A binder at this site on a bacterial DUF2200 domain-containing protein had to cover hydrophobic side chains on a largely helical surface while accommodating the amides and charged groups among them. Burying a nonpolar group is generally favorable, but a polar group taken out of water needs a new partner.

Target sequence: MQFGKVYPLLVSKAEKKGRTKEEADQIISWLTGYTAEAIEDAVQKQVTYGDFFRNAPRLNPNRKQIKGSVCGVRVEEIAEPLMQEIRYLDKLIDELPKERR

Starting binder, a 122-residue nanobody: QVQLQESGGGLVQPGGSLRLSCAASGFTSDIGMMSWVRQAPGEGREWVSSIQVVDDYTYYDDSVKGRFTIARDNVKNTLYLLMDSLKSDDTAVYYCTTLQFGRGLSRVAFVWGQGTQVTVSS

Predicted starting complex, target first:
């Protein structure tokens, strides 16, 4: 329910691919308009996922072009608005490629 | 496919100004966001500023807000960071980075430049 309980899992997923917390934050920033500092503040204040998306400075309109599956569901077919926003973020993090050396 | 080349770093005194440039070349049509990220010796990477390509929406870390300006030339695919009122704490290697998306936003990629050194000392 709280964004701050999921955020470490998103960062961990990126880091397992050789990416960084900062790169995960840039994806979140692209989606929502939050700065890196504002993301950290939302985590520390235990903001709900619902409030996180409702209070986003700028939900990127191009997010609606995101298509494909994550967690067994096609994101473009999700009817419930908050769940769709959550799955857009999940999809973007999932699509990070493994870093090459 | 995208290559990034930063330039414009150097040694300046506190209170001074610099303009950093980052030229993007190669296959640039998939760039969704361009950013500046800096790294001081012995520290992790610190995000500085970003600009959204679709509409030039900008945002800044609080530590640079009011002093730094991010801008983009969409004809040249060149990113700028105009740095004013520089402080010793701004000393770092400054990296240009792009966040790119494939078709249907189904692929996500970061490309990083080599970095340009900014040193602020008296």
């Amino acid at each position: 329910m709280q964004f701050g309980k999921v955020y470490p899992l998103l960062v961990s997923k990126a880091e397992k691919k050789g990416r960084t917390k900062e790169e995960a934050d840039q994806i979140i920033s692209w989606l929502t308009g939050y700065t890196a500092e504002a993301i950290e503040d939302a985590v520390q204040k235990q903001v709900t996922y619902g409030d996180f998306f409702r209070n986003a400075p700028r939900l990127n309109p191009n997010r609606k072009q995101i298509k494909g599956s994550v967690c067994g569901v096609r994101v473009e077919e999700i009817a419930e608005p908050l769940m769709q926003e959550i799955r857009y973020l999940d999809k973007l993090i999932d699509e990070l490629p493994k870093e090459r050396r | 496919q995208v290559q990034l080349q930063e330039s414009g770093g150097g040694l300046v005194q506190p209170g001074g100004s610099l303009r950093l440039s980052c030229a993007a070349s190669g296959f640039t049509s998939d760039i969704g966001m361009m950013s500046w990220v800096r790294q001081a010796p012995g520290e992790g990477r610190e995000w500085v500023s970003s600009i959204q390509v679709v509409d030039d929406y900008t945002y800044y870390d609080d530590s640079v807000k009011g002093r730094f300006t991010i801008a983009r030339d969409n004809v040249k695919n060149t990113l700028y960071l105009l740095m004013d009122s520089l402080k010793s704490d701004d000393t770092a290697v400054y990296y240009c980075t792009t966040l790119q998306f494939g078709r249907g936003l189904s692929r996500v990629a970061f490309v990083w430049g080599q970095g340009t050194q900014v040193t602020v000392s008296s």

Nothing was measured in the laboratory; all structures and effects on binding were computed. Residues are numbered sequentially along each chain, without an antibody numbering scheme. Each candidate carried one substitution in the template, meaning the best design up to that point. CDR1, CDR2 and CDR3 are the nanobody's variable loops.

## Candidate 1: Phe101

The first candidate had isoleucine in place of Phe101, a CDR3 residue lying against the target's Trp30 and Leu92. The substitution was predicted to be tolerated, but was not carried forward. Isoleucine kept Trp30 and lost Leu92. Other packing also lapsed, perhaps offset by new contacts from binder Ile31 to target Trp30 and Asn62.

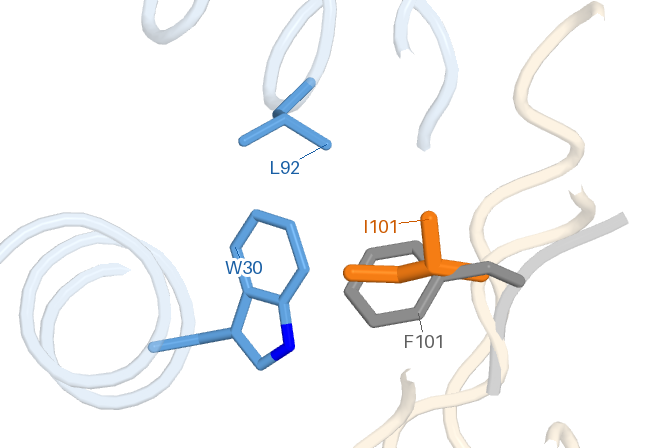
Isoleucine (orange) in place of binder Phe101 (gray), with target Trp30 and Leu92 (blue). Only one of the repeated predictions is pictured each time, with dashes for its possible hydrogen bonds; some don't hold up in repeat predictions, and the text doesn't count them.

## Candidate 2: Ser35

Methionine went in place of Ser35 in CDR1, which hydrogen-bonded to the target's Gln26. This was a poorer predicted binder than the template. Methionine touched Gln26 without the bond, and the binder's framework residues Val37 and Trp112 lost contact with target Glu22 and Glu23, respectively. The longer side chain may have wedged the surfaces apart.

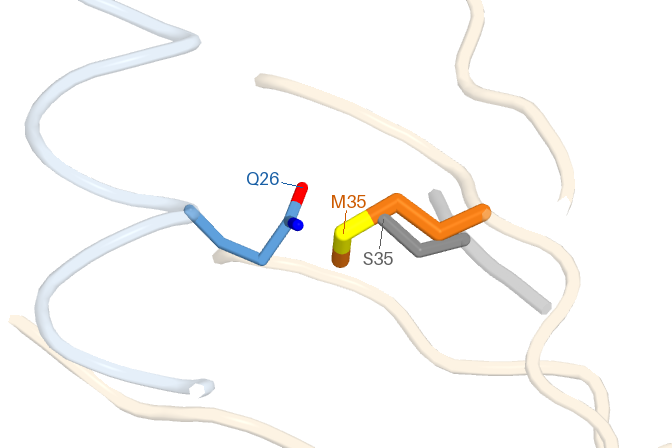
Methionine in place of binder Ser35, beside target Gln26.

## Candidate 3: Ser35

Leucine was tried in place of the same Ser35, the partner of target Gln26. It was predicted to be severely damaging. The hydrogen bond and the same framework contacts disappeared, suggesting that this position suited a small polar group. The contacts did not explain why leucine fared worse than methionine.

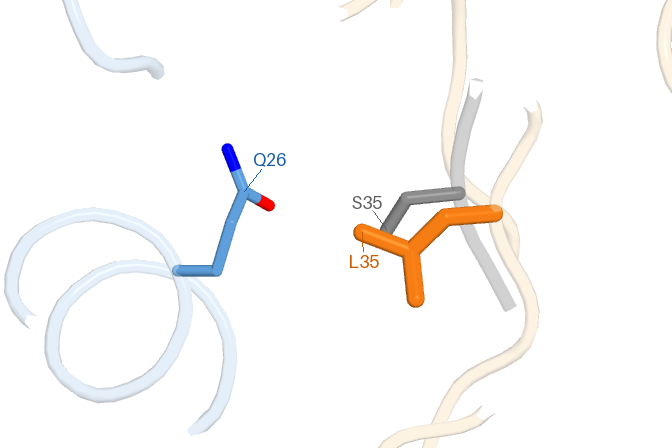
Leucine in place of binder Ser35, beside target Gln26.

## Candidate 4: Phe110

This candidate had leucine in place of Phe110, whose ring in CDR3 rested on the target's Glu23, Gln26, Ile27 and Leu96. It scored below the template. Leucine gained a backbone hydrogen bond to target Arg19 but no longer reached Ile27 or Leu96, a loss of hydrophobic cover that probably mattered. Target Gln26 also switched its hydrogen bond from binder Ser35 to Thr97.

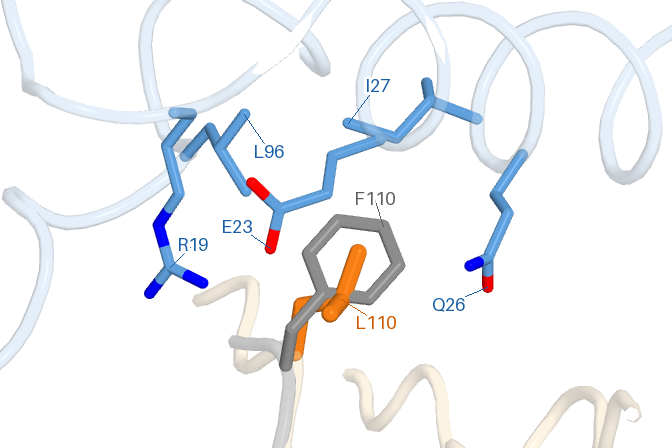
Leucine in place of binder Phe110, with target Arg19, Glu23, Gln26, Ile27 and Leu96.

## Candidate 5: Ala109

Tryptophan went in place of Ala109, a CDR3 residue with no consistent target contact. The substitution was predicted to stabilize the complex, and this candidate became the template. The indole lay against target Pro97, a common pairing of aromatic and proline rings. Binder Val108 gained a backbone-to-backbone hydrogen bond with target Glu95, while binder Gly104 lost one with target Lys67, so the benefit may have come partly from the loop resettling.

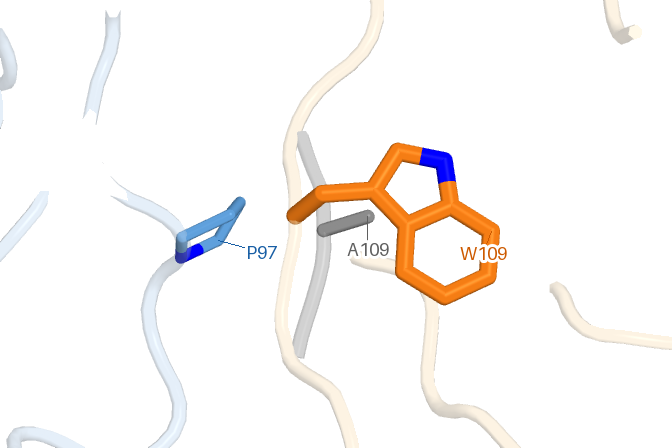
Tryptophan in place of binder Ala109, beside target Pro97.

## Candidate 6: Gly32

In CDR1, phenylalanine went in place of Gly32, which only grazed the target's Trp30. The candidate scored far below the template. Although the new ring packed against Trp30, that tryptophan lost a hydrogen bond with binder Gln52 and contact with binder Leu105, and binder Val108 lost its backbone bond. The added bulk probably displaced better interactions.

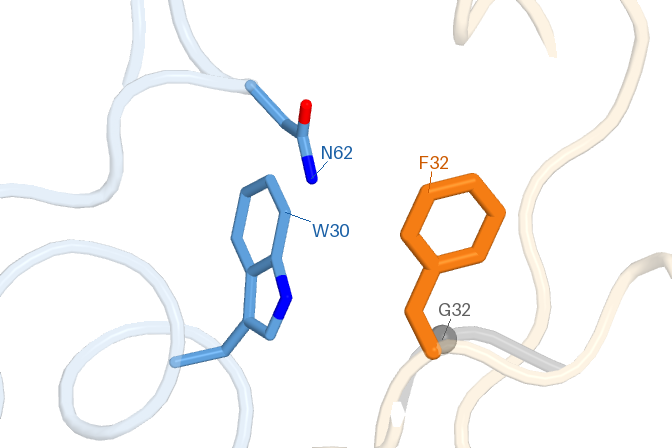
Phenylalanine in place of binder Gly32, with target Trp30 and Asn62.

## Candidate 7: Gly104

Tyrosine in place of Gly104 altered a CDR3 position that brushed the target's Gln65, Ile66 and Lys67. Predicted binding was essentially unchanged, and the template kept glycine. Tyrosine made the same faint contacts, suggesting that its ring found little to bury.

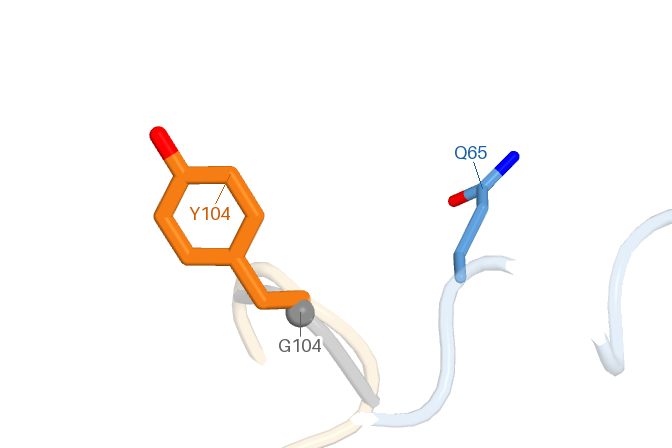
Tyrosine in place of binder Gly104, near target Gln65.

## Candidate 8: Phe110

Leucine in place of Phe110 returned, now beside Trp109, again removing the ring that covered target Glu23, Gln26, Ile27 and Leu96. It was predicted to destabilize the complex greatly. Leucine again missed Ile27 and Leu96. Binder Leu105 also left target Trp30, and the Val108 backbone bond that had arrived with Trp109 was lost, which may explain the larger penalty.

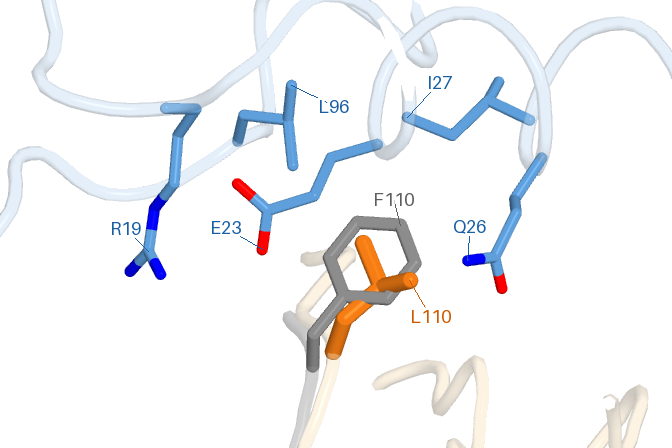
Leucine in place of binder Phe110, with target Arg19, Glu23, Gln26, Ile27 and Leu96.

## Candidate 9: Ser106

Isoleucine went in place of Ser106, a CDR3 residue in marginal contact with the target's Glu95. A poorer predicted binder resulted. Isoleucine added no contact, while binder Leu105 lost target Trp30, and binder Val108 lost both target Ile27 and its bond to Glu95. The cost seemed indirect, through a disturbance of the loop.

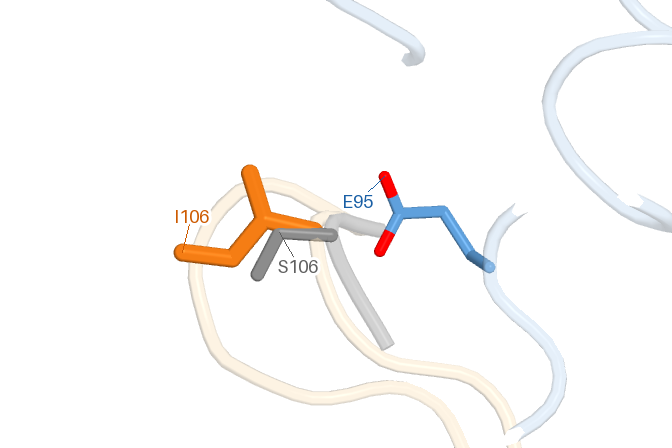
Isoleucine in place of binder Ser106, near target Glu95.

## Candidate 10: Phe110

Tyrosine in place of Phe110 added a hydroxyl to the ring that met target Glu23, Gln26, Ile27 and Leu96. This was predicted to be highly damaging. Tyrosine reached target Arg19 and hydrogen-bonded to the Glu23 backbone, but left Gln26 and Ile27, and binder Ser35 and Val108 lost their hydrogen bonds. Accommodating the hydroxyl probably pulled the ring out of position.

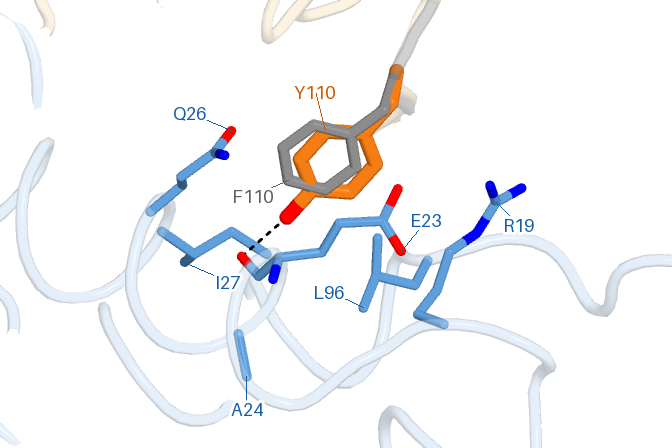
Tyrosine in place of binder Phe110, with target Arg19, Glu23, Ala24, Gln26, Ile27 and Leu96.

## Candidate 11: Leu105

Phenylalanine went in place of Leu105, a CDR3 residue touching the target's Trp30, Gln65 and Ile66. Predicted to be advantageous, it joined Trp109 in the template. The ring kept those partners and also reached target Asn62 and Leu92. It apparently filled available space, since contacts elsewhere showed no clear change.

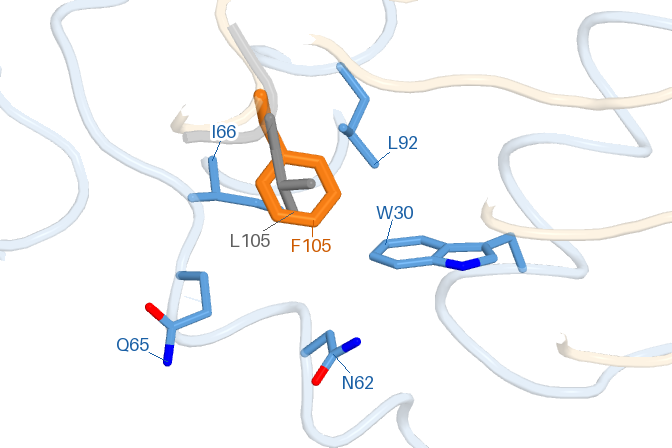
Phenylalanine in place of binder Leu105, with target Trp30, Asn62, Gln65, Ile66 and Leu92.

## Candidate 12: Ser106

This candidate had threonine in place of Ser106, which still only skimmed target Glu95. It scored about level with the template and was not kept. Threonine engaged Glu95 no more closely, and although binder Phe105 slipped off target Leu92, that contact alone seemed dispensable.

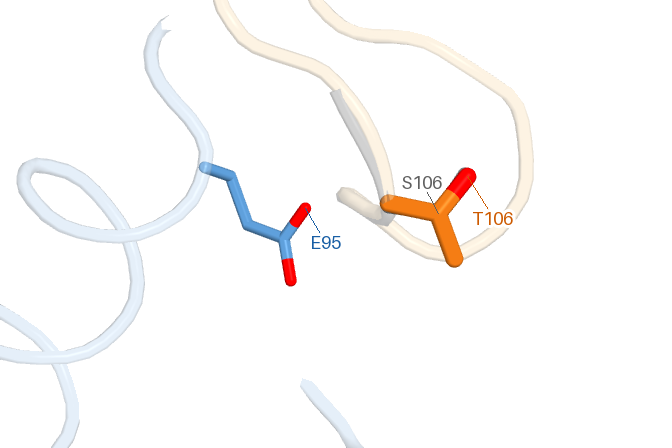
Threonine in place of binder Ser106, near target Glu95.

## Candidate 13: Tyr59

In CDR2, histidine went in place of Tyr59, which lay against the target's Ser29, Tyr34 and Thr35 and hydrogen-bonded to the Ser29 backbone. The substitution was predicted to be tolerated, and the template stayed as it was. Histidine retained only Thr35. Binder Trp47 moved from that residue onto target Asp25, Gln26 and Ser29, possibly compensating.

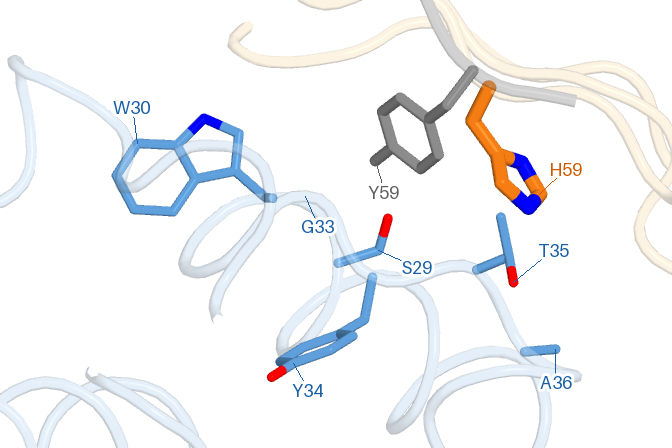
Histidine in place of binder Tyr59, with target Ser29, Trp30, Gly33, Tyr34, Thr35 and Ala36.

## Candidate 14: Phe101

Tyrosine went in place of Phe101, the ring touching target Trp30 and Leu92. The candidate scored below the template. Tyrosine kept Trp30 but traded Leu92 for a hydrogen bond to target Asn62. Binder Val108 also came away from target Ile27, Leu92 and Leu96, and these hydrophobic losses probably outweighed the new bond and the packing gained elsewhere.

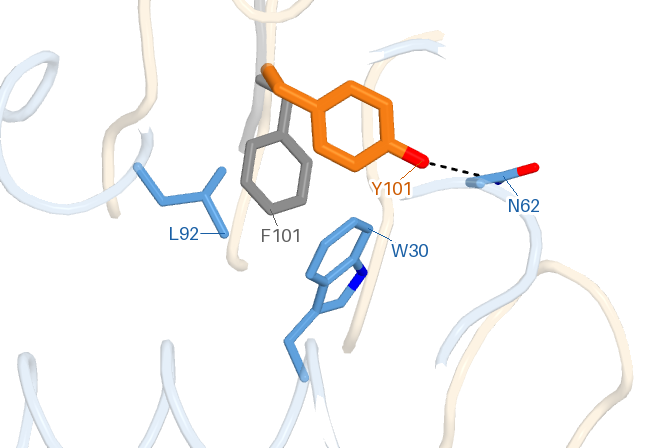
Tyrosine in place of binder Phe101, with target Trp30, Asn62 and Leu92.

## Candidate 15: Met33

Serine in place of Met33 shortened a CDR1 side chain resting on the target's Gln26 and Trp30. Predicted binding hardly changed, and methionine stayed in the template. Serine only grazed Trp30, and binder Tyr59 lost its hydrogen bond to target Ser29. The contacts did not explain why these losses cost so little.

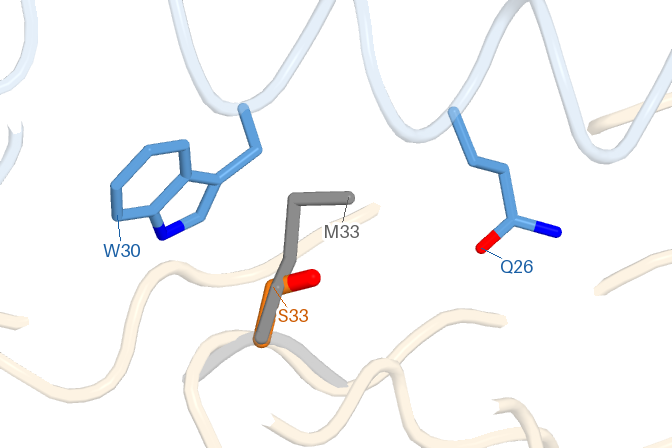
Serine in place of binder Met33, with target Gln26 and Trp30.

## Candidate 16: Phe105

Isoleucine went in place of Phe105, which spanned the target's Trp30, Asn62, Gln65, Ile66 and Leu92. It was predicted to destabilize the complex. Like the original leucine, it fell short of Asn62 and Leu92, supporting the idea that the ring's reach mattered. Renewed contacts from binder Trp109 and Phe110 to target Pro97 and Leu96 did not make up the difference.

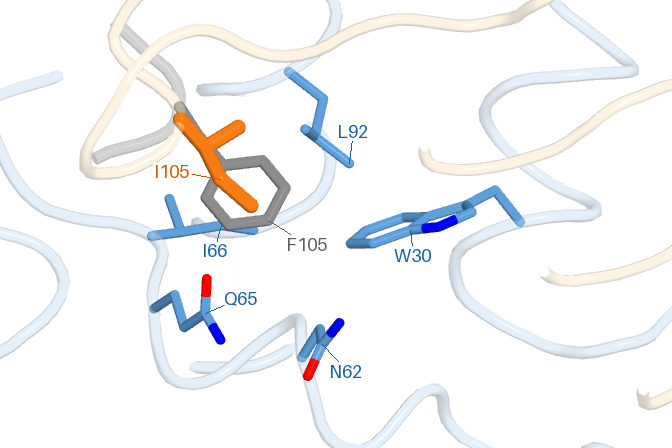
Isoleucine in place of binder Phe105, with target Trp30, Asn62, Gln65, Ile66 and Leu92.

## Candidate 17: Ser106

Tyrosine was tried in place of Ser106, at the fringe of target Glu95. It scored about the same as the template and was not adopted. Tyrosine scarcely touched Glu95, and binder Val54 lost contact with target Asn62. With both tyrosine and threonine tolerated, neither size nor branching alone seemed to explain the earlier penalty for isoleucine, which had been tried on a different template.

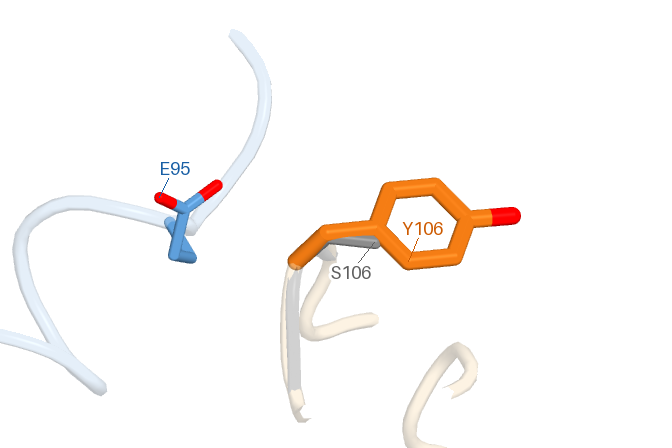
Tyrosine in place of binder Ser106, near target Glu95.

## The final design and what the predictions favored

Candidate 11 was the best design overall. With tryptophan in place of Ala109 and phenylalanine in place of Leu105, it was a far better predicted binder than the start, and its interface was modelled with confidence.

Final sequence: QVQLQESGGGLVQPGGSLRLSCAASGFTSDIGMMSWVRQAPGEGREWVSSIQVVDDYTYYDDSVKGRFTIARDNVKNTLYLLMDSLKSDDTAVYYCTTLQFGRGFSRVWFVWGQGTQVTVSS

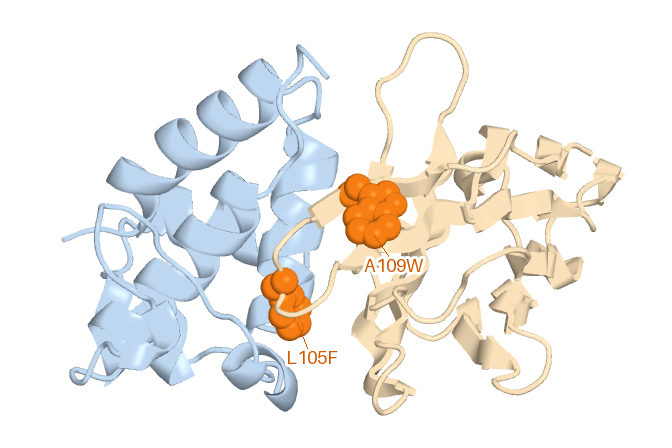
The final complex, with the target pale blue, the binder pale orange and the side chains that differ from the start as orange spheres.

The predictions favored a hydrophobic CDR3 face, formed by Leu99, Phe101, Phe105, Val108 and Phe110, over the target's Ile27, Trp30, Ile66, Leu92 and Leu96. Phenylalanine was preferred to every alternative tried at binder positions 105 and 110, while 101 also accepted isoleucine. Tryptophan was favored at 109, possibly for its effect on the loop: its contact with target Pro97 was not steady in the final model, whereas the backbone bond from binder Val108 to target Glu95 persisted.

Around that face, the favored design paired binder Ser35 with target Gln26, binder Gln52 with target Trp30 and Asn60, binder Asp55 with target Arg58, and binder Trp112 with target Glu23. Of these, only Ser35 was varied, and the small hydrogen-bonding side chain was preferred. Binder positions 33, 59, 104 and 106 allowed some change without gain.

The predictions argued against bulk at binder positions 32 and 35, isoleucine at 106, and a hydroxyl on the rings at 101 or 110. They favored aromatic side chains that extended the hydrophobic cover while leaving the packing around target Trp30 and the hydrogen bond to target Gln26 intact.